Nanobody designs against V-type sodium ATP synthase subunit F

The target is V-type sodium ATP synthase subunit F from Bacillota: MKSVIISADNVTNLGMRLAGITGFVAKNEAEMRRAFKAATIDDTLGVVIITEEVFNTIKDEVTKHKDKGKKPLVVTIPGRKGLEDKDFLMKYIKGSIGIKVD

Starting nanobody, numbered sequentially along its chain: QVKLQESGGGLVQPGESLTLSCAVSVRLSEFIKLGWYRQAPGKQREMVASILLDWLENYLDSVKGRFTVSRDNTKNTVKLQMNSLKPEDTAIYYCNAVLLSDDEVYDYWGQGTQVTVSS

The predicted pose of the binder on its target:
């Protein structure tokens, strides 16, 4: 079983990709819904990770899927709003992409 | 109209390689999933490889490391590179494309191309 992430920002997606989790960066609500629907019809996925921004945008569809109790399992993680600390954000970026920012 | 046309099948010896191509009549970005299925005589059609939304590739366990699926958005083609072919890979190979339109899912299939690996 594989896991994927759907996010609205490049930083979160890059961090997950460096951890071995493939992801999609959705630029608008339509892309979020399309990516989520695609993930729900793929039998190979066990877990779909979405950021809080994505969840809040497509909450109706995510809730409907969770109510069915079927795979994939949907896990919501904090997006970039927990990264308002500049030092934390720079550390996250450095750890995620392996580039020194001094 | 969505049309899929496979090519590149043939007869090969064990250990050889083939590249299958699937020409698609519309832009590949229209599809949420593209891939390859195969069906051997007397068996059910099985997924060989797929690409979900340009980002997630999946493979049948018995072909992992030997087969590679790819897409060329410029040429509107989906390819299956098949290396280290074995007699058990003998089958008709079908291109598949999955469209999402108005919350409905539509499957499109090519007519298939025969791959035969001599024993």
């Amino acid at each position: 079983m594989k896991s994927v992430i759907i996010s609205a920002d490049n930083v979160t997606n890059l961090g997950m990709r460096l951890a071995g989790i493939t992801g999609f960066v959705a630029k608008n609500e339509a892309e979020m819904r399309r990516a989520f629907k695609a993930a729900t019809i793929d039998d190979t996925l066990g877990v779909v990770i979405i950021t809080e921004e994505v969840f809040n945008t497509i909450k109706d569809e995510v809730t409907k899927h969770k109510d069915k109790g079927k795979k994939p399992l949907v896990v919501t993680i904090p997006g970039r709003k927990g990264l308002e600390d500049k030092d934390f954000l720079m550390k996250y970026i450095k750890g995620s992409i392996g580039i020194k920012v001094d | 109209q969505v049309k899929l046309q496979e090519s590149g099948g043939g007869l090969v010896q064990p250990g050889e390689s083939l590249t299958l191509s699937c020409a698609v009549s519309v832009r590949l970005s229209e599809f949420i999933k593209l891939g390859w299925y195969r069906q051997a005589p007397g068996k059910q059609r099985e997924m060989v490889a797929s690409i979900l939304l340009d980002w997630l590739e999946n493979y049948l366990d018995s072909v992992k490391g030997r087969f590679t699926v790819s897409r060329d958005n410029t040429k509107n083609t989906v390819k299956l590179q098949m290396n280290s072919l074995k007699p058990e890979d003998t089958a008709i190979y079908y291109c598949n494309a999955v469209l999402l339109s108005d919350d409905e899912v539509y499957d499109y299939w090519g007519q298939g191309t025969q791959v035969t690996v001599s024993s």

However plausible they seem, all structures and binding effects here are computed predictions, not measurements.

1. With E57D and V105G, the mutant ranks about level with the starting design, which remains the working design. Binder position 57 loses its backbone hydrogen bond to target Lys2, and Gly105, lacking a side chain, only grazes target Ile41. Binder Glu30 and Ile32 also let go of target Arg34. New salt bridges from binder Asp103 to target Lys37 and Lys64 may offset these losses.

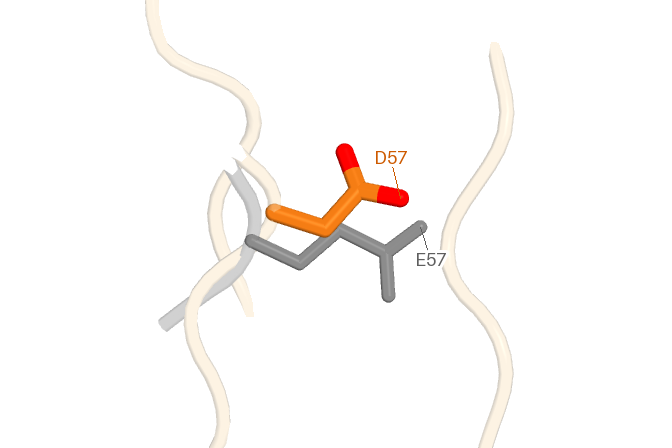
E57D, with no target residue near enough to draw; close-ups show old side chains in gray, new ones in orange and target residues in blue. Throughout, dashed lines are the polar contacts of just the one model drawn; only those that persist from model to model count as bonds in the text.

2. E30D and W55K bring a large predicted gain. In CDR2, Trp55 lies against target Val4, Thr22, Gly23, Phe24 and Ala35. Lys55 keeps the Thr22 and Phe24 packing and hydrogen-bonds to the Gly23 backbone, suggesting that this strand suits a slim chain with a polar tip. Binder Leu53, Leu56 and Leu100 gain packing on target Phe24, Thr22 and Arg34, respectively, while CDR1 position 30 loses its backbone hydrogen bond to Arg34. The edits' effects cannot be separated, and both enter the working design.

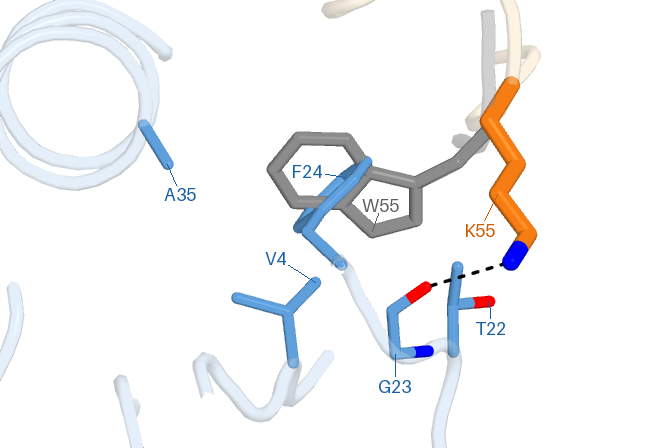
W55K beside target Val4, Thr22, Gly23, Phe24 and Ala35.

3. The mutant carrying L34V and N58S ranks higher and becomes the working design. Binder position 34, in CDR1, has no lasting target contact before or after. In CDR2, the shorter Ser58 gives up asparagine's contacts with target Lys2 but still packs against and hydrogen-bonds to target Thr44. Binder Lys33 gains packing on target Ile41 and a salt bridge to Asp42, which may outweigh the lost backbone hydrogen bond between binder Phe31 and target Arg34.

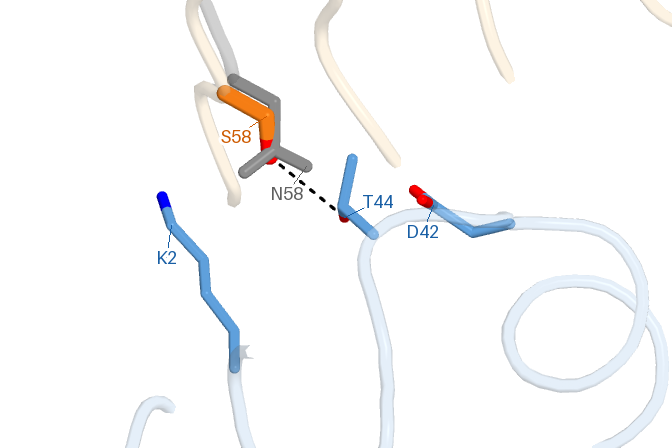
N58S with target Lys2, Asp42 and Thr44.

4. D54G and E57I, both in CDR2, leave predicted binding essentially unchanged and are not kept. Binder position 54 makes no stable contact either way, and Ile57 preserves the hydrogen bond to target Lys2, which uses the binder's backbone and so need not depend on glutamate. Binder Leu56 gains packing on target Val4 and Leu45, perhaps balancing the release of target Ile41 and Asp42 by binder Lys33, and of target Lys37 by binder Val105.

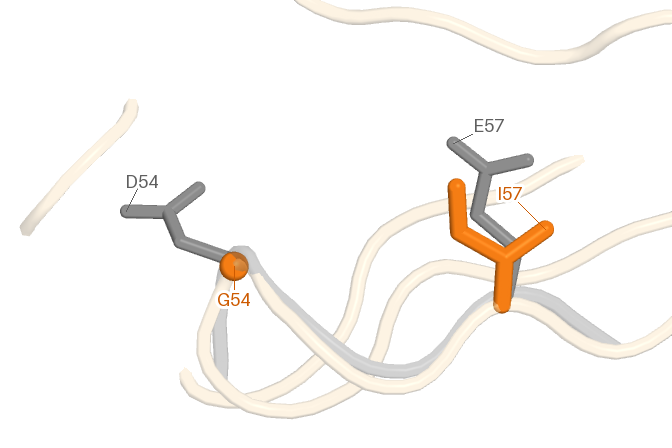
E57I and D54G, with no target residue close enough to appear.

5. Together, F31Y, K55R and L100V are predicted to impair binding severely. Binder Arg55 retains lysine's contacts but puts its positive charge near target Arg17, a plausible source of repulsion. In CDR3, the shorter Val100 reaches target Lys37 but no longer Arg34, which binder Tyr31, like phenylalanine, only brushes. A new salt bridge from binder Asp103 to target Lys37 does not rescue the mutant.

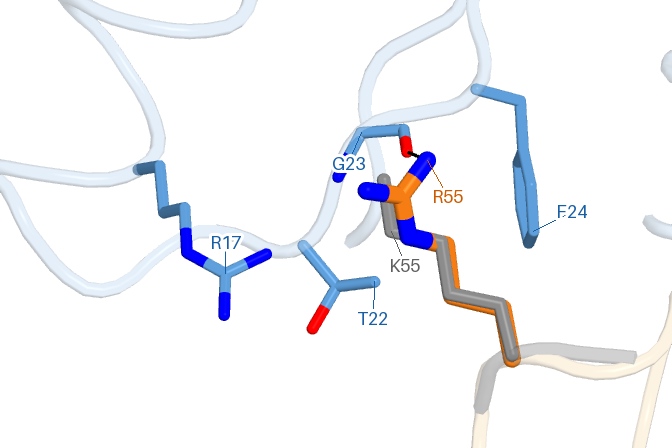
K55R near target Arg17, Thr22, Gly23 and Phe24.

6. A large predicted loss follows D30E, L52M and L56S. In the working design, Asp30 makes a backbone hydrogen bond to target Arg34, Leu52 rests on target Ala38 and Asp42, and Leu56 lies against target Lys2 and Thr22. The mutant cannot be placed reliably on the target, so its contacts are unknown. Exchanging the CDR2 leucines for flexible methionine and small, polar serine may undo their close fit.

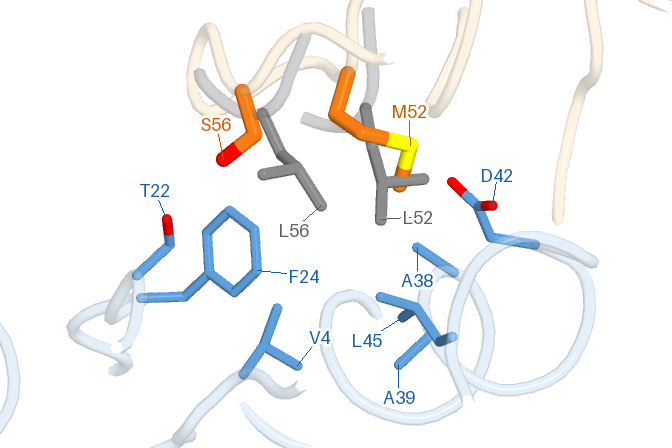
L52M and L56S laid onto the working design's pose, with target Val4, Thr22, Phe24, Ala38, Asp42 and Leu45.

7. The S29T, L53F and L56I mutant ranks far lower. No dependable binding pose emerges. In the working design, Ser29 only skims target Arg34, whereas Leu53 nestles against target Phe24, Ala35 and Ala38. An aromatic ring may be too bulky there, and isoleucine's branch near the backbone may disturb the fit of binder position 56. Staying hydrophobic appears not to be enough.

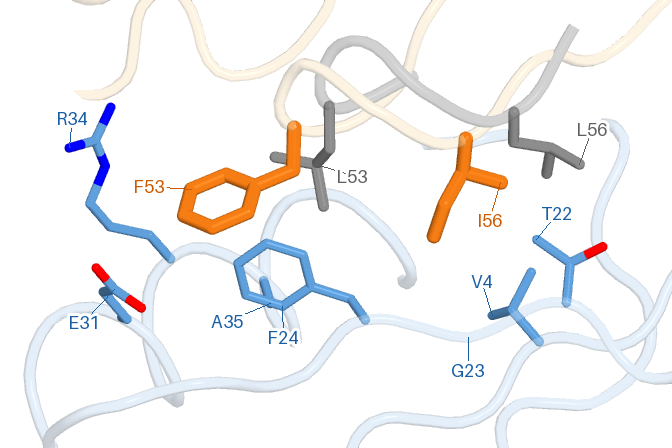
L53F and L56I among target Val4, Thr22, Gly23, Phe24, Glu31, Arg34 and Ala35.

8. D30W, F31W and V105D produce a steep predicted loss. The working design's Asp30 and Phe31 sit by target Arg34, where adjacent tryptophans could crowd the helix. Binder Val105 packs against target Lys37, and although aspartate could pair with that lysine, it offers less nonpolar surface. These explanations are tentative because the mutant's placement is uncertain.

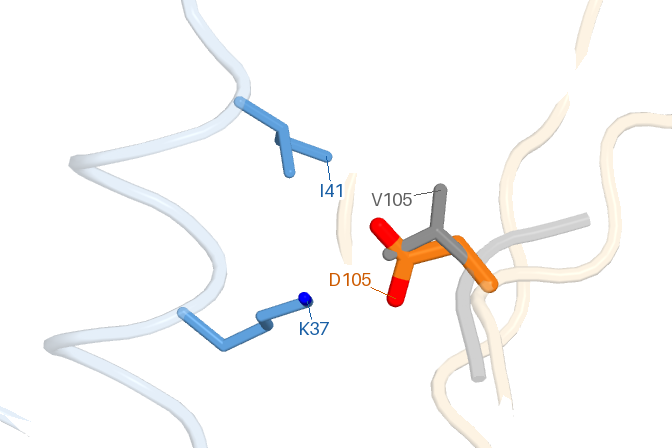
V105D beside target Lys37 and Ile41.

9. Combining L52N, L56V and S58R is predicted to impair binding greatly, and leaves no trustworthy pose. All these edits fall in CDR2. Asparagine puts a polar group where binder Leu52 meets target Ala38, valine shortens the reach toward target Lys2 and Thr22, and arginine replaces the small hydrogen-bonding partner of target Thr44. Any of them could be responsible.

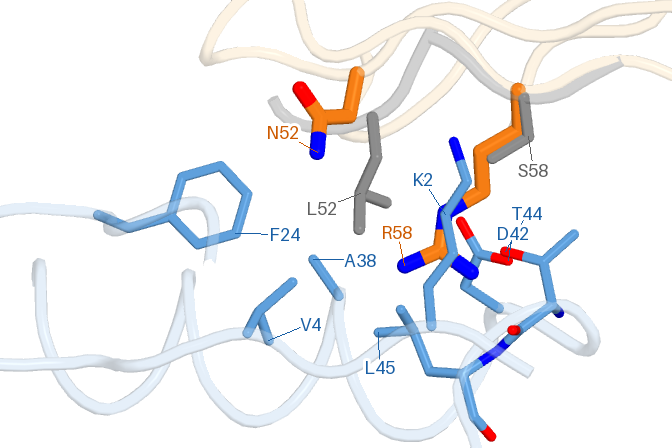
S58R and L52N overlaid on the working design's pose, with target Lys2, Phe24, Ala38, Asp42, Thr44 and Leu45.

10. With D30R, L52F and L56S, the mutant ranks much lower. Its contacts cannot be assigned with confidence. Binder Arg30 would bring positive charge toward target Arg34, Phe52 would need more room against target Ala38 and Asp42, and Ser56 would offer little packing to target Lys2 and Thr22. L56S also appears in mutant 6, but has companions both times, so its own cost is unknown.

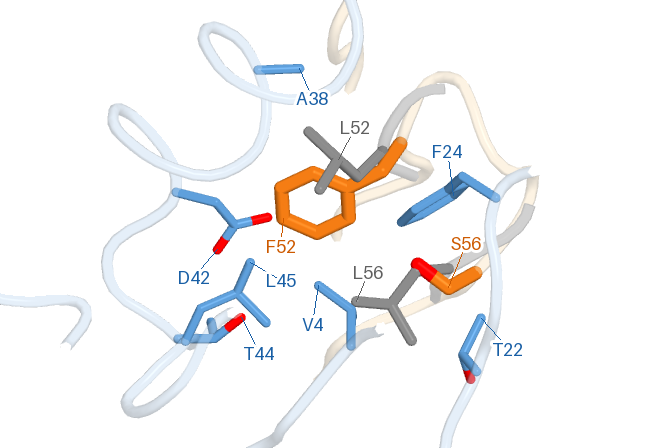
L52F and L56S placed in the working design's pose, near target Val4, Thr22, Phe24, Ala38, Asp42 and Leu45.

11. S58L and D103Q give a predicted loss. Binder Leu58 leans on target Lys2 and gives up serine's packing and hydrogen bond with target Thr44, probably the more important change, since CDR3 position 103 touches the target only faintly in either form. The surrounding loop also loosens: binder Leu52, Lys55 and Glu57 lose their respective contacts with target Asp42, Thr22 and Lys2. Added packing along the target helix, at Arg34, Lys37 and Ile41, does not compensate.

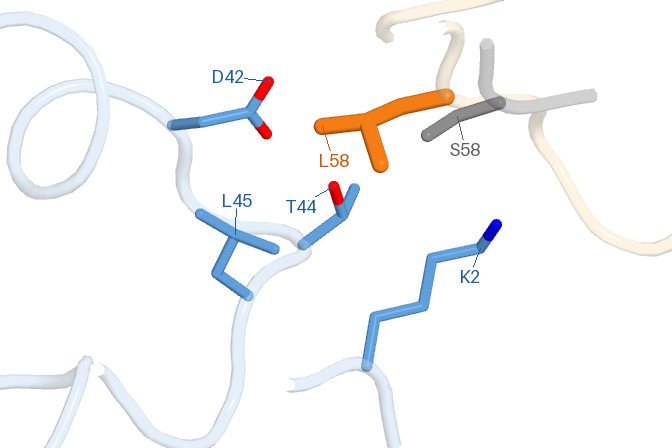
S58L with target Lys2, Asp42, Thr44 and Leu45.

12. The mutant with K33V and L53M ranks far below the working design, and its position on the target is unresolved. Valine cannot reproduce the salt bridge from binder Lys33 to target Asp42, and methionine may fit target Phe24, Ala35 and Ala38 less snugly than Leu53 does. Mutant 4 loses the same salt bridge with little net effect, which casts some suspicion on L53M without isolating it.

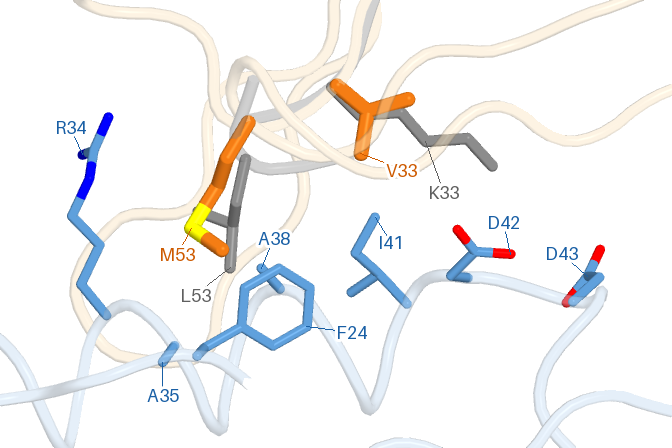
L53M and K33V superimposed on the working design's pose, with target Phe24, Arg34, Ala35, Ala38, Ile41 and Asp42.

13. L56F and S58R are predicted to impair binding sharply. With no reliable pose, only the old contacts offer clues. Phenylalanine may overfill the place of binder Leu56 against target Lys2 and Thr22, while Arg58 would set a long, positive side chain beside target Thr44 and near the like-charged Lys2.

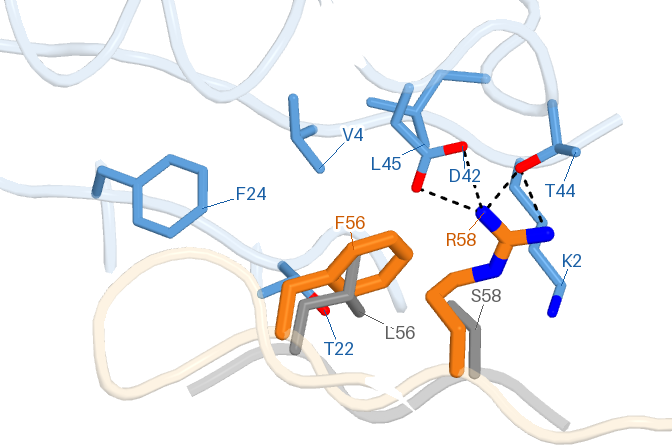
L56F and S58R among target Lys2, Val4, Thr22, Phe24, Asp42, Thr44 and Leu45.

14. For F31Y and L53D, the predicted loss is large and no convincing complex emerges. Binder Phe31 has only a glancing contact with target Arg34, so the extra hydroxyl has no obvious cost. Aspartate at binder position 53 seems the likelier problem, as it would press a charge against nonpolar target Phe24, Ala35 and Ala38.

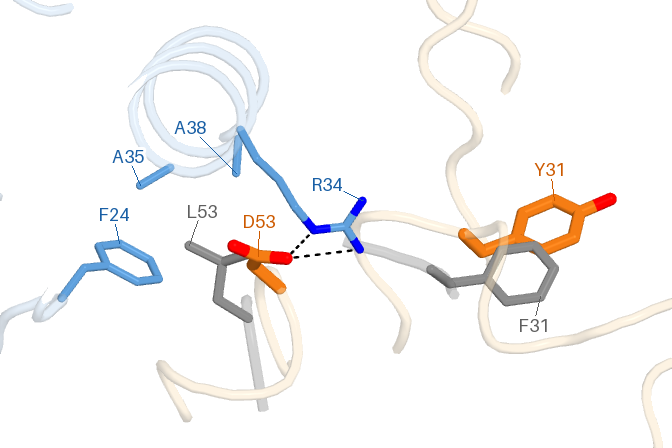
L53D and F31Y beside target Phe24, Arg34, Ala35 and Ala38.

15. F31I with S58G ranks lower. Binder Ile31 gains a backbone hydrogen bond to target Arg34, and binder Val98 settles against target Ile41. Gly58, however, loses both the packing and the hydrogen bond to target Thr44 and scarcely reaches Lys2. Removing the serine side chain plausibly costs more than the new contacts return.

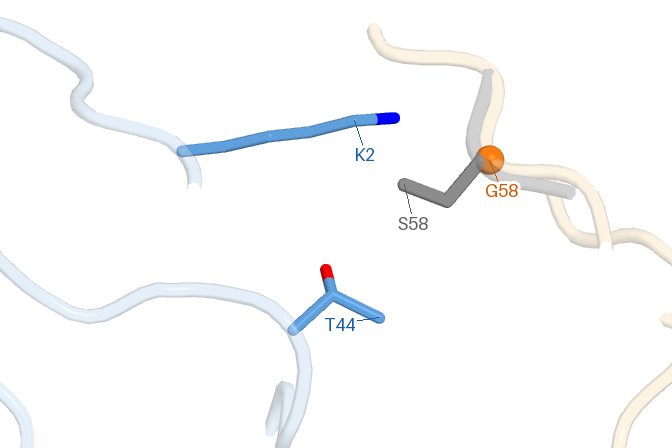
S58G with target Lys2 and Thr44.

16. S58Y, V98I and V105P are predicted to impair binding. Binder Tyr58 still lies against target Thr44 but makes no hydrogen bond to it, presumably because its hydroxyl sits too far out. In CDR3, Ile98 and Pro105 pack against target Ile41, and Asp103 gains a backbone hydrogen bond to target Lys37. In exchange, binder Lys33, Leu100 and position 105 lose their packing on target Ile41, Arg34 and Lys37, respectively.

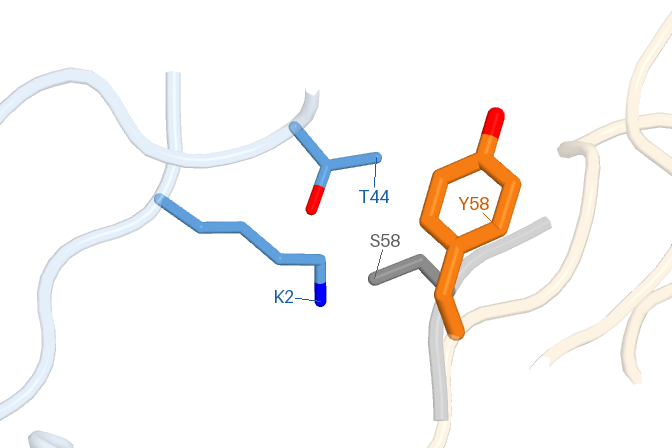
S58Y next to target Lys2 and Thr44.

17. F31L, D103G and D107Y yield a predicted gain and join the working design. Binder Leu31 makes a backbone hydrogen bond to target Arg34, as Ile31 does in mutant 15, so a nonaromatic side chain may help CDR1 approach the helix. In CDR3, Gly103 and Tyr107 only graze target Lys37 and Ile41, respectively, and binder Lys33 loses its packing on Ile41. These modest changes explain the gain only in part.

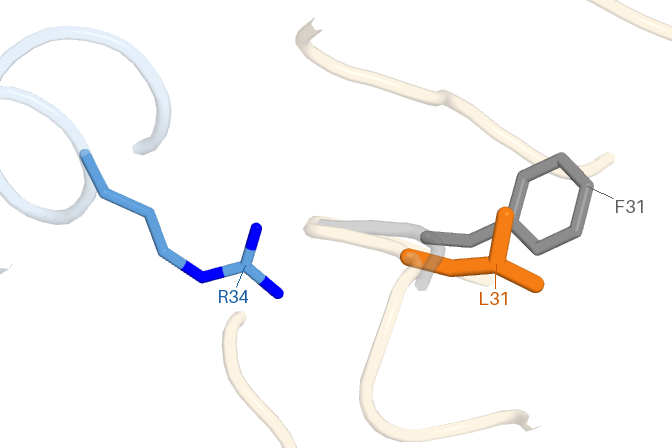
F31L beside target Arg34.

18. The L52F and E57K mutant ranks far lower and is set aside. Its binding pose is uncertain. As in mutant 10, phenylalanine may be too large where binder Leu52 meets target Ala38 and Asp42. Binder position 57 accepts aspartate and isoleucine in earlier mutants, but a positive charge might be unwelcome near target Lys2, the partner of its backbone hydrogen bond.

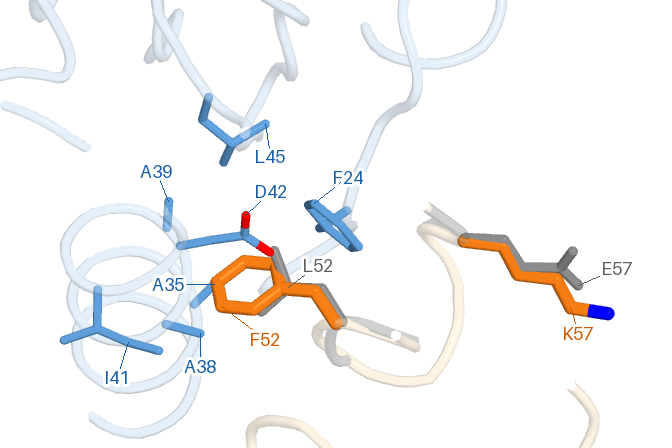
L52F and E57K laid onto the working design's pose, with target Phe24, Ala35, Ala38, Ala39, Ile41, Asp42 and Leu45.

The best design overall is mutant 17, which ranks far higher than the start and has a confidently predicted interface. It carries E30D, F31L, L34V, W55K, N58S, D103G and D107Y.

Final sequence: QVKLQESGGGLVQPGESLTLSCAVSVRLSDLIKVGWYRQAPGKQREMVASILLDKLESYLDSVKGRFTVSRDNTKNTVKLQMNSLKPEDTAIYYCNAVLLSDGEVYYYWGQGTQVTVSS

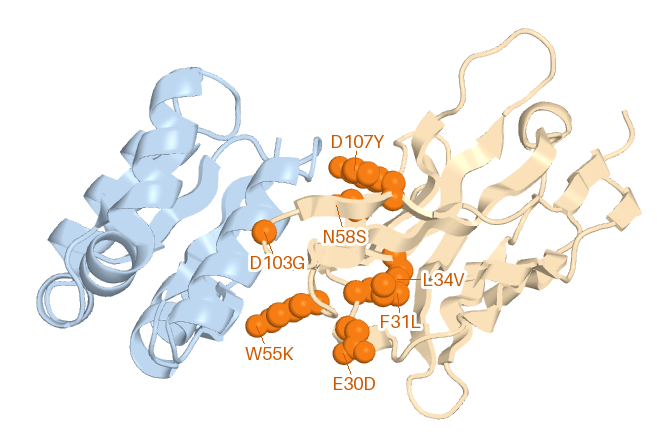
The whole final complex, with the target pale blue, the binder pale orange and side chains that differ from the start as orange spheres.

The predictions favor a binder whose CDR2 fits closely across the target's strands and adjoining helix, though every preference is inferred from combined edits. They favor leucine at binder positions 52, 53 and 56: Leu52 on target Ala38 and Asp42, Leu53 on target Phe24, Ala35 and Ala38, and Leu56 on target Lys2 and Thr22. Every mutant that alters one of these ranks far lower, even with a hydrophobic replacement. At binder position 55 they favor lysine, which combines packing with a hydrogen bond to the backbone of target Gly23, and at 58 a small serine that hydrogen-bonds to target Thr44. Position 57 binds through its backbone and appears more tolerant.

Along the target helix, the favored arrangement has binder Ser29 and Leu31 making backbone hydrogen bonds to target Arg34, and a positive Lys33 pairing with target Asp42. Aliphatic side chains complete it: binder Ile32 on target Arg34, Ala38 and Ile41, Leu100 on target Arg34 and Lys37, and Val105 on target Lys37. The predictions argue against reshaping the CDR2 leucines, placing arginine near target Arg17 or Lys2, and trading the hydrogen bond to target Thr44 for extra packing on the helix.